The starting design is a 64-residue minibinder that lays two helices and a small sheet against its target, a predicted peptidoglycan domain-containing protein from Flavobacterium, of which we may be seeing just one domain. All structures and binding effects here are computed, not measured, and may be mistaken.

The target: MANFNLFIPILQKIEGGFQQLTKDKGNYNSLGINVGTNYGISARFYEGIIGRPPTVADMKAITKLKAQALYKKYFWDDVQGDKLKNQSIANIITDHAVNAGESPIGTIVQRILRNDFKKNVTIDGDIGPLTAIAINSVNQELLFNKIKAARASHYYSMGGEFLNSWLNRLKSFSYTKNASPSGQVA

The starting binder: SEIDELIRKYEELVKKGDPRRSELYRKLQELLKERGYNMILEPIYFKDGIVQVKVVYIPKRKKN

Predicted starting complex, target first:
């Protein structure tokens, strides 16, 4: 089964420290105050977790270990990472969830399972236990390649100034059958 | 409807690779979000950087 500790090395956002760049809208809490982002945990995201507008001190107090726990709980566990049998698939799904913003990776995966593998999955955007069973039941390399292609298609469809950056990161993900840190930057 | 017309325009811009697609993507996503939908880009064709999509929107999934 996939292991979150093998995903951590490819989680580039956690290597960023504290920052308060004024143009990063994620740095602002609900009161409109720039309180920053730490280890890739934005003020906007953290506010939803603690249930109140965070302060600069709250954001600075986030440790790297706390950030890892948040990435596991709100991204890796959200896509059933521990229940997926192939590490490369768990990594590329979780990476999209973390880095693609508002795209629902769940619906991308579920449409592939239904349309290309003829699985009777509900297309609801939620990678629950039933979707995880369907993921594990199909050819893993073929599924990985289709997910990677669907991520690329999504980026081309969005366009914009970060397109090449997104495509370059996506190139770093490669399929392996064994539990190894697939998708490390080359 | 007005959203359906914007969707068709977006799909045409994507097919052409038009740089204006990024602004229209954000506009559509915000409009659908305000109405309680997630916007999905279903690929019809993708090869060598050429893409065609159909926009599908579904009710927002419930967390947990």
């Amino acid at each position: 089964m996939a292991n979150f500790n093998l995903f951590i090395p490819i989680l580039q956002k956690i290597e960023g420290g504290f920052q308060q760049l004024t143009k990063d809208k994620g740095n602002y809490n609900s009161l409109g105050i720039n309180v920053g982002t730490n280890y890739g945990i934005s003020a906007r995201f953290y506010e939803g977790i603690i249930g109140r507008p965070p302060t600069v001190a709250d954001m600075k107090a986030i440790t790297k270990l706390k950030a890892q726990a948040l990435y596991k709980k709100y991204f890796w566990d959200d896509v059933q990472g521990d229940k997926l049998k192939n590490q490369s698939i768990a990594n590329i799904i979780t990476d999209h969830a973390v880095n693609a913003g508002e795209s629902p990776i769940g619906t991308i995966v579920q449409r592939i399972l239904r349309n290309d593998f003829k699985k009777n999955v509900t297309i609801d955007g939620d990678i629950g236990p039933l979707t995880a069973i369907a993921i594990n039941s199909v050819n893993q390399e073929l599924l990985f390649n289709k997910i990677k292609a669907a991520r690329a298609s999504h980026y081309y469809s969005m366009g914009g100034e970060f397109l090449n950056s997104w495509l370059n990161r996506l190139k770093s993900f490669s399929y392996t059958k064994n539990a190894s840190p697939s998708g490390q930057v080359a | 409807s007005e959203i359906d017309e914007l969707i068709r325009k977006y799909e045409e811009l994507v097919k052409k690779g038009d740089p204006r697609r990024s602004e229209l993507y954000r506009k559509l996503q915000e409009l659908l979000k305000e109405r309680g939908y997630n916007m999905i880009l279903e690929p019809i064709y993708f090869k060598d950087g050429i893409v065609q999509v159909k926009v599908v929107y579904i009710p927002k999934r419930k967390k947990n």

The binder's Tyr10, Val14, Arg21, Tyr25, Leu41, Phe46 and Val51 gather around the target helix running from Ala152 to Met158. Nearby, binder Ile40 and Ile58 rest on target Thr107 and Asp124, and binder Glu42 forms a salt bridge with target Arg111. Each step makes substitutions in the binder and is compared with the best design so far, the reference.

We begin with tyrosine 10 to phenylalanine, proline 43 to valine and arginine 61 to leucine, for a large predicted loss. No reliable pose emerges. Phenylalanine lacks the hydroxyl that Tyr10 offers the target's Ser157 backbone, but we cannot separate that from the two loop changes.

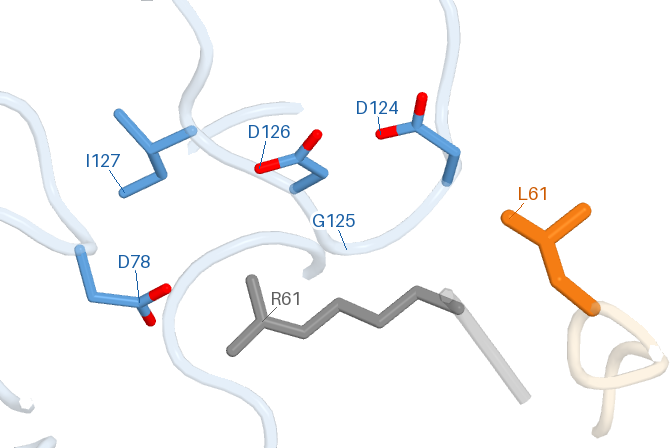
Arginine 61 to leucine, overlaid on the reference pose near target Asp124 and Asp126, with the old side chain gray, the new one orange and target residues blue. Here and below, any dashes link polar atoms that lie close in one sampled model; a bond that most other predictions lack is treated as absent in the text.

With glutamine 29 to glutamate and proline 43 to lysine, the modelled interaction gets much weaker. Again the binder's placement is uncertain. Gln29 lies against target Glu102, where an acid might be repelled, while losing proline could loosen the loop beside target Ser153.

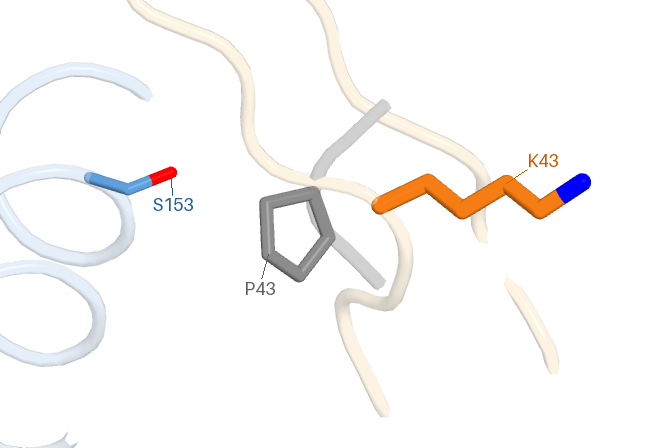
Proline 43 to lysine, overlaid on the reference pose beside target Ser153.

Methionine 39 to isoleucine with arginine 61 to methionine comes out far behind in the prediction. Position 39 loses its light touch on target Pro104. Met61 packs on target Asp124, but without arginine's positive charge, which may suit that acidic loop.

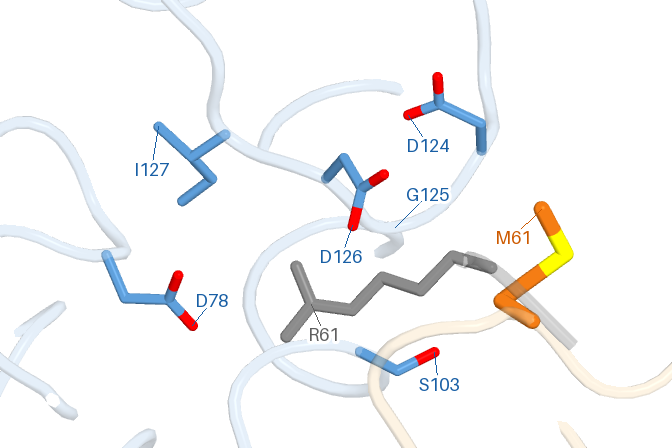
Arginine 61 to methionine, with target Asp124, Gly125 and Asp126.

Arginine 26 to phenylalanine is predicted to bind more tightly. The arginine, on the second helix, has no lasting contact, whereas the ring packs on target Met158. Aromatic rings pair well with methionine's nonpolar, sulfur-bearing side chain, which plausibly explains the gain. Binder Asn38 also picks up a hydrogen bond to the target's Asp124 backbone. This becomes the reference.

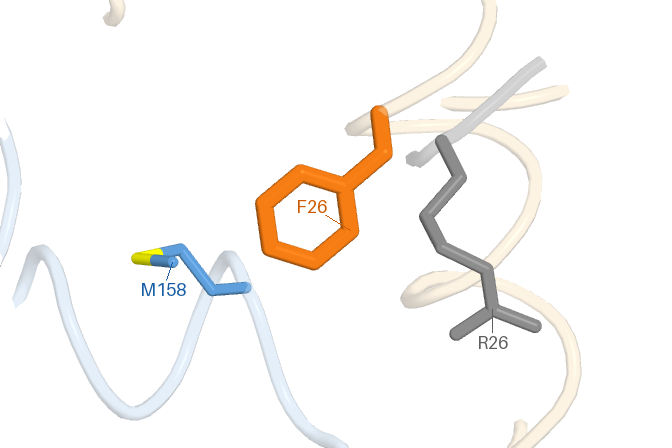
Arginine 26 to phenylalanine, with target Met158.

Serine 22 to isoleucine plus lysine 62 to leucine is predicted to be very damaging. The complex has no dependable arrangement. Ser22 grazes the target from Met158 to Gly160, where a branched side chain may not fit, and Lys62 offers positive charge near target Asp124 and Asp126. Either change could matter.

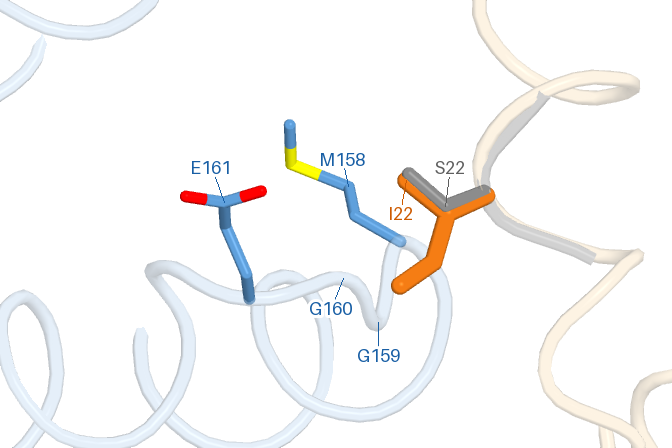
Serine 22 to isoleucine, overlaid on the reference pose near target Met158 to Glu161.

Glutamate 42 to glycine, alone, brings a large predicted loss. The packing and salt bridge with target Arg111 dwindle to a graze. Binder Ile44 gains contact with target Ser153 and His154, but this apparently does not compensate.

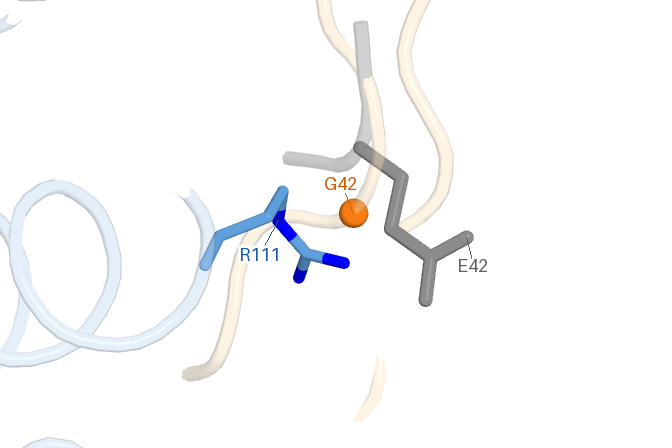
Glutamate 42 to glycine, with target Arg111.

Glutamate 42 to arginine with proline 43 to tyrosine is predicted to bind far more weakly. Tyr43 packs on target Ser153 and His154 and hydrogen-bonds to the histidine. Arg42, however, loses touch with target Arg111, as we might expect when like charges replace a salt bridge.

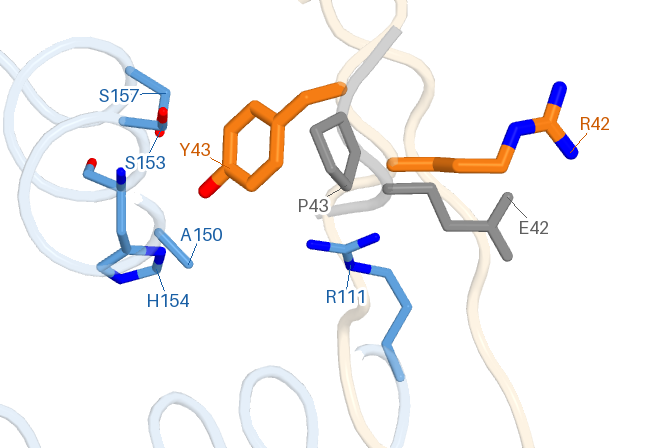
Proline 43 to tyrosine and glutamate 42 to arginine, with target Arg111, Ser153 and His154.

For asparagine 38 to serine and phenylalanine 46 to tyrosine, the modelled interaction gets weaker. Tyr46 keeps the same packing on target Ala152, Ser153 and Tyr156. Ser38 loses asparagine's hydrogen bonds to target Ser103 and the Asp124 backbone, so its shorter reach is the likelier cause. Binder Tyr25 also lets go of target His154.

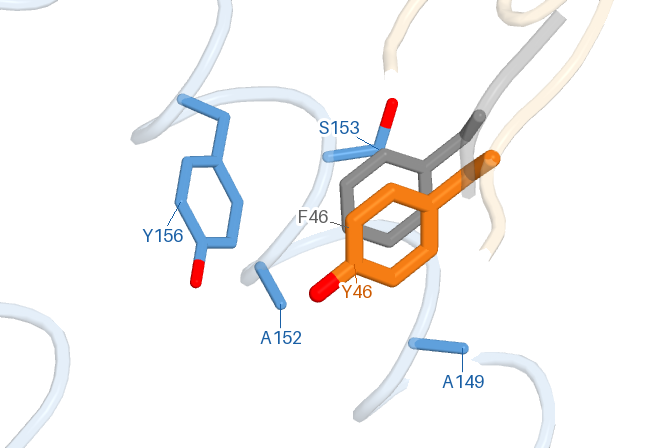
Phenylalanine 46 to tyrosine, with target Ala152, Ser153 and Tyr156.

Glutamine 29 to glutamate, glutamate 42 to glycine and tyrosine 45 to lysine together fall far behind in the prediction. Positions 29 and 45 have no stable target contact before or after. The bridge to target Arg111 disappears again, and binder Phe46 slips off target Ala152 and Ser153.

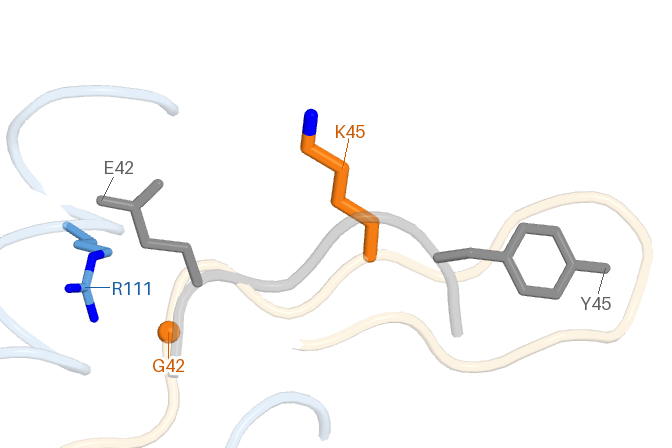
Glutamate 42 to glycine and tyrosine 45 to lysine, with target Arg111.

Glutamine 29 to glutamate, lysine 33 to arginine and valine 56 to threonine give a predicted gain. None holds a target contact before or after, so local contacts do not explain it. The pose shifts: binder Glu30 forms a salt bridge with target Lys25, and binder Ile40 packs on target Pro104, while binder Tyr25 leaves target His154. All three carry forward into the new reference.

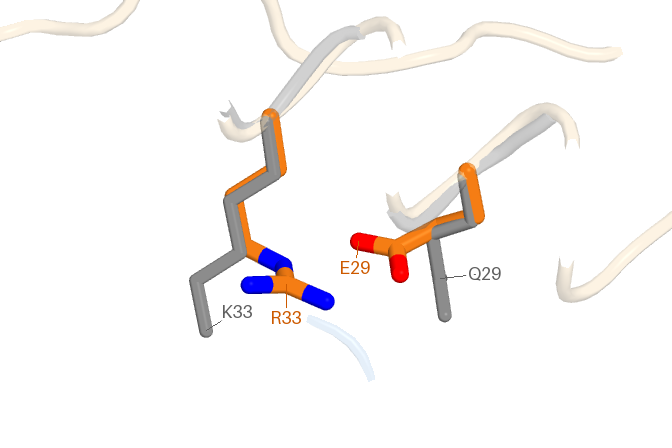
Lysine 33 to arginine and glutamine 29 to glutamate, with the old binder overlaid on the new pose and no target residue close enough to draw.

Glutamate 42 to glycine with isoleucine 58 to valine is predicted to be advantageous. Gly42 only brushes target Arg111, and Val58 only brushes target Asp124. The pose moves again, and binder Arg21 gains a hydrogen bond to the target's Ser157 backbone and packing on Met158 and Gly159.

Why does glycine fare differently now? In the reference for this step, Glu42 still packs on Arg111 but no longer forms the salt bridge, so there is probably less to lose. Neither substitution can claim the credit alone, and both join the reference.

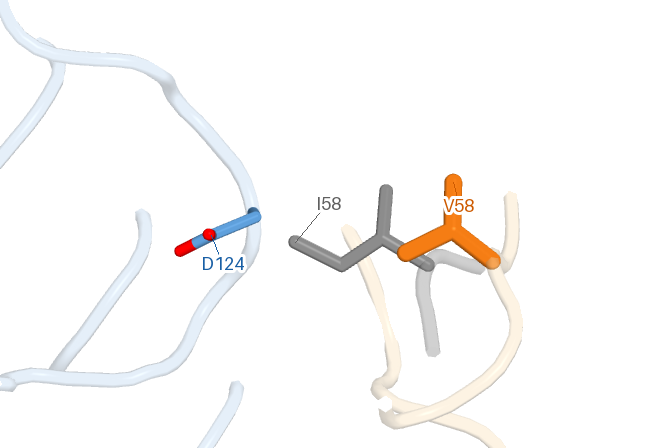
Isoleucine 58 to valine near target Asp124, with the old binder overlaid on the new pose.

Leucine 24 to alanine is predicted to be tolerated, with essentially no change. Neither side chain on the second helix engages the target, and the reference keeps its leucine.

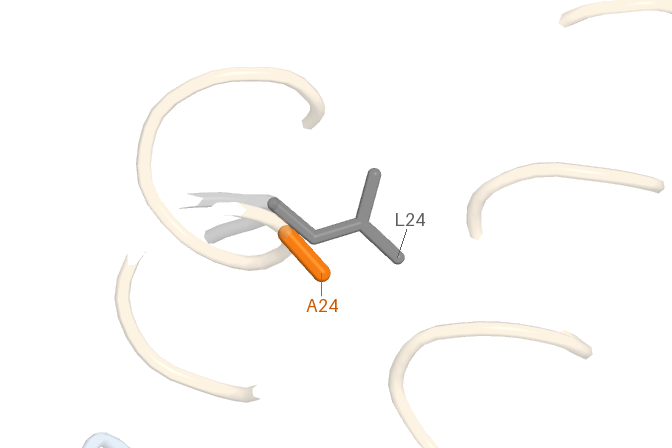
Leucine 24 to alanine, with no target residue close enough to draw.

Aspartate 4 to glutamate, tyrosine 45 to lysine and isoleucine 50 to lysine make the modelled interaction much weaker. None of these positions holds the target directly, yet binder Val14, Tyr25 and Glu29 lose contacts with target Ser157, Ala100 and Gly101, respectively. The effect seems indirect.

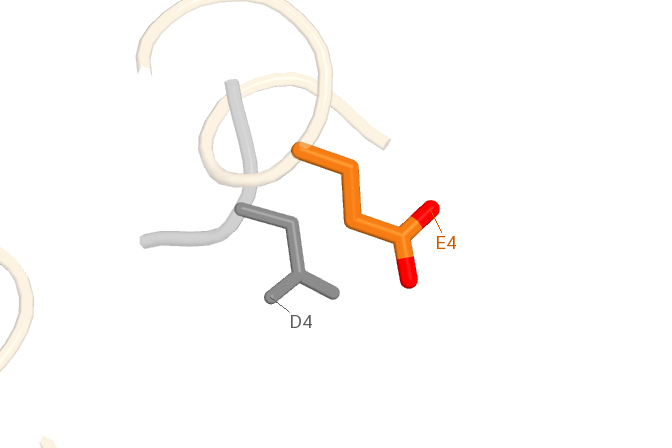
Aspartate 4 to glutamate, with no target residue close enough to draw.

Aspartate 4 to glutamate by itself also gives a large predicted loss, so the lysines need not be to blame for the previous result. The pose shifts, and binder Arg21 loses its hold on target Ser157, Met158 and Gly159. The contacts do not reveal why so mild a change, away from the interface, does this.

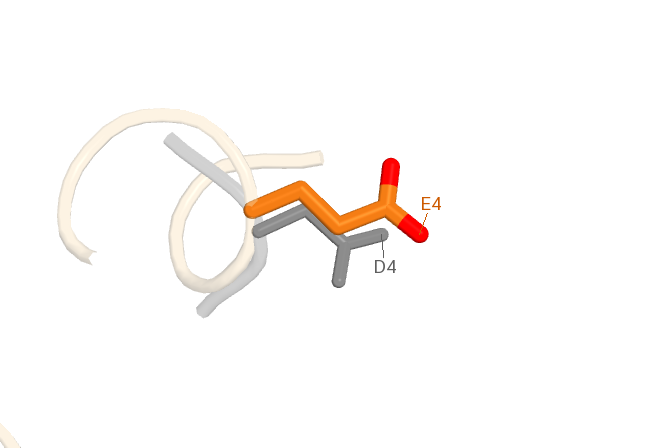
Aspartate 4 to glutamate, with the old binder overlaid on the new pose and no target residue close enough to draw.

Arginine 8 to lysine comes out about level in the prediction. It keeps a positive charge at a first-helix position with no regular target contact, and the reference stands.

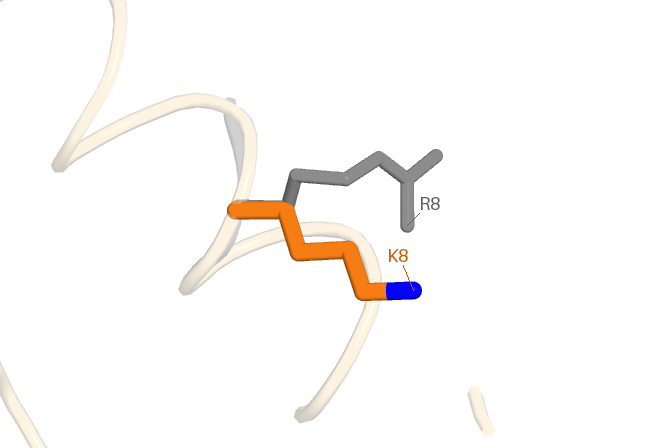
Arginine 8 to lysine, with no target residue close enough to draw.

The best design overall carries Phe26, Glu29, Arg33, Gly42, Thr56 and Val58. It comes out far ahead of the start in the prediction, with a confidently modelled interface.

Its sequence: SEIDELIRKYEELVKKGDPRRSELYFKLEELLRERGYNMILGPIYFKDGIVQVKVTYVPKRKKN

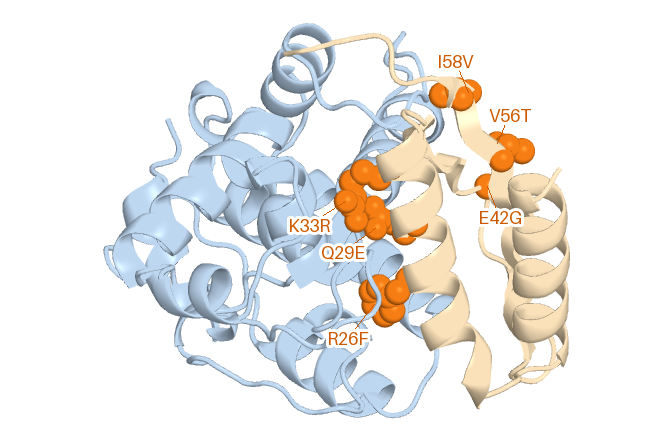
The final complex, with the target pale blue, the binder pale orange and side chains that differ from the start as orange spheres.

So what does this target want? The predictions favor aromatic and nonpolar side chains around its Ser153 to Met158 stretch. Binder Phe26, the one gain traced to a single substitution, ends up on target Met158 and Trp166, with Tyr25, Ile44 and Phe46 covering neighboring surface. Binder Tyr10 and Arg21 supply hydrogen bonds to the target backbone there, and a small serine fits at binder position 22.

Along the binder's first strand, they favor Asn38 reaching the target's Asp124 and Asp126, then nonpolar residues at 39 to 41 against target Pro104, Thr107 and Ile108, backed by backbone hydrogen bonds. Complementary charges finish the edges, with binder Glu30 and Glu34 meeting target Arg44, and binder Lys60 meeting target Asp126.

The predictions argue against removing binder Glu42 while it bridges to target Arg111, and against lengthening binder Asp4. More tentatively, since these changes came only in combinations, they disfavor a positive charge at binder position 42, replacing Pro43, shortening Asn38, adding bulk at 22, or making the binder's basic tail nonpolar beside the target's acidic loop.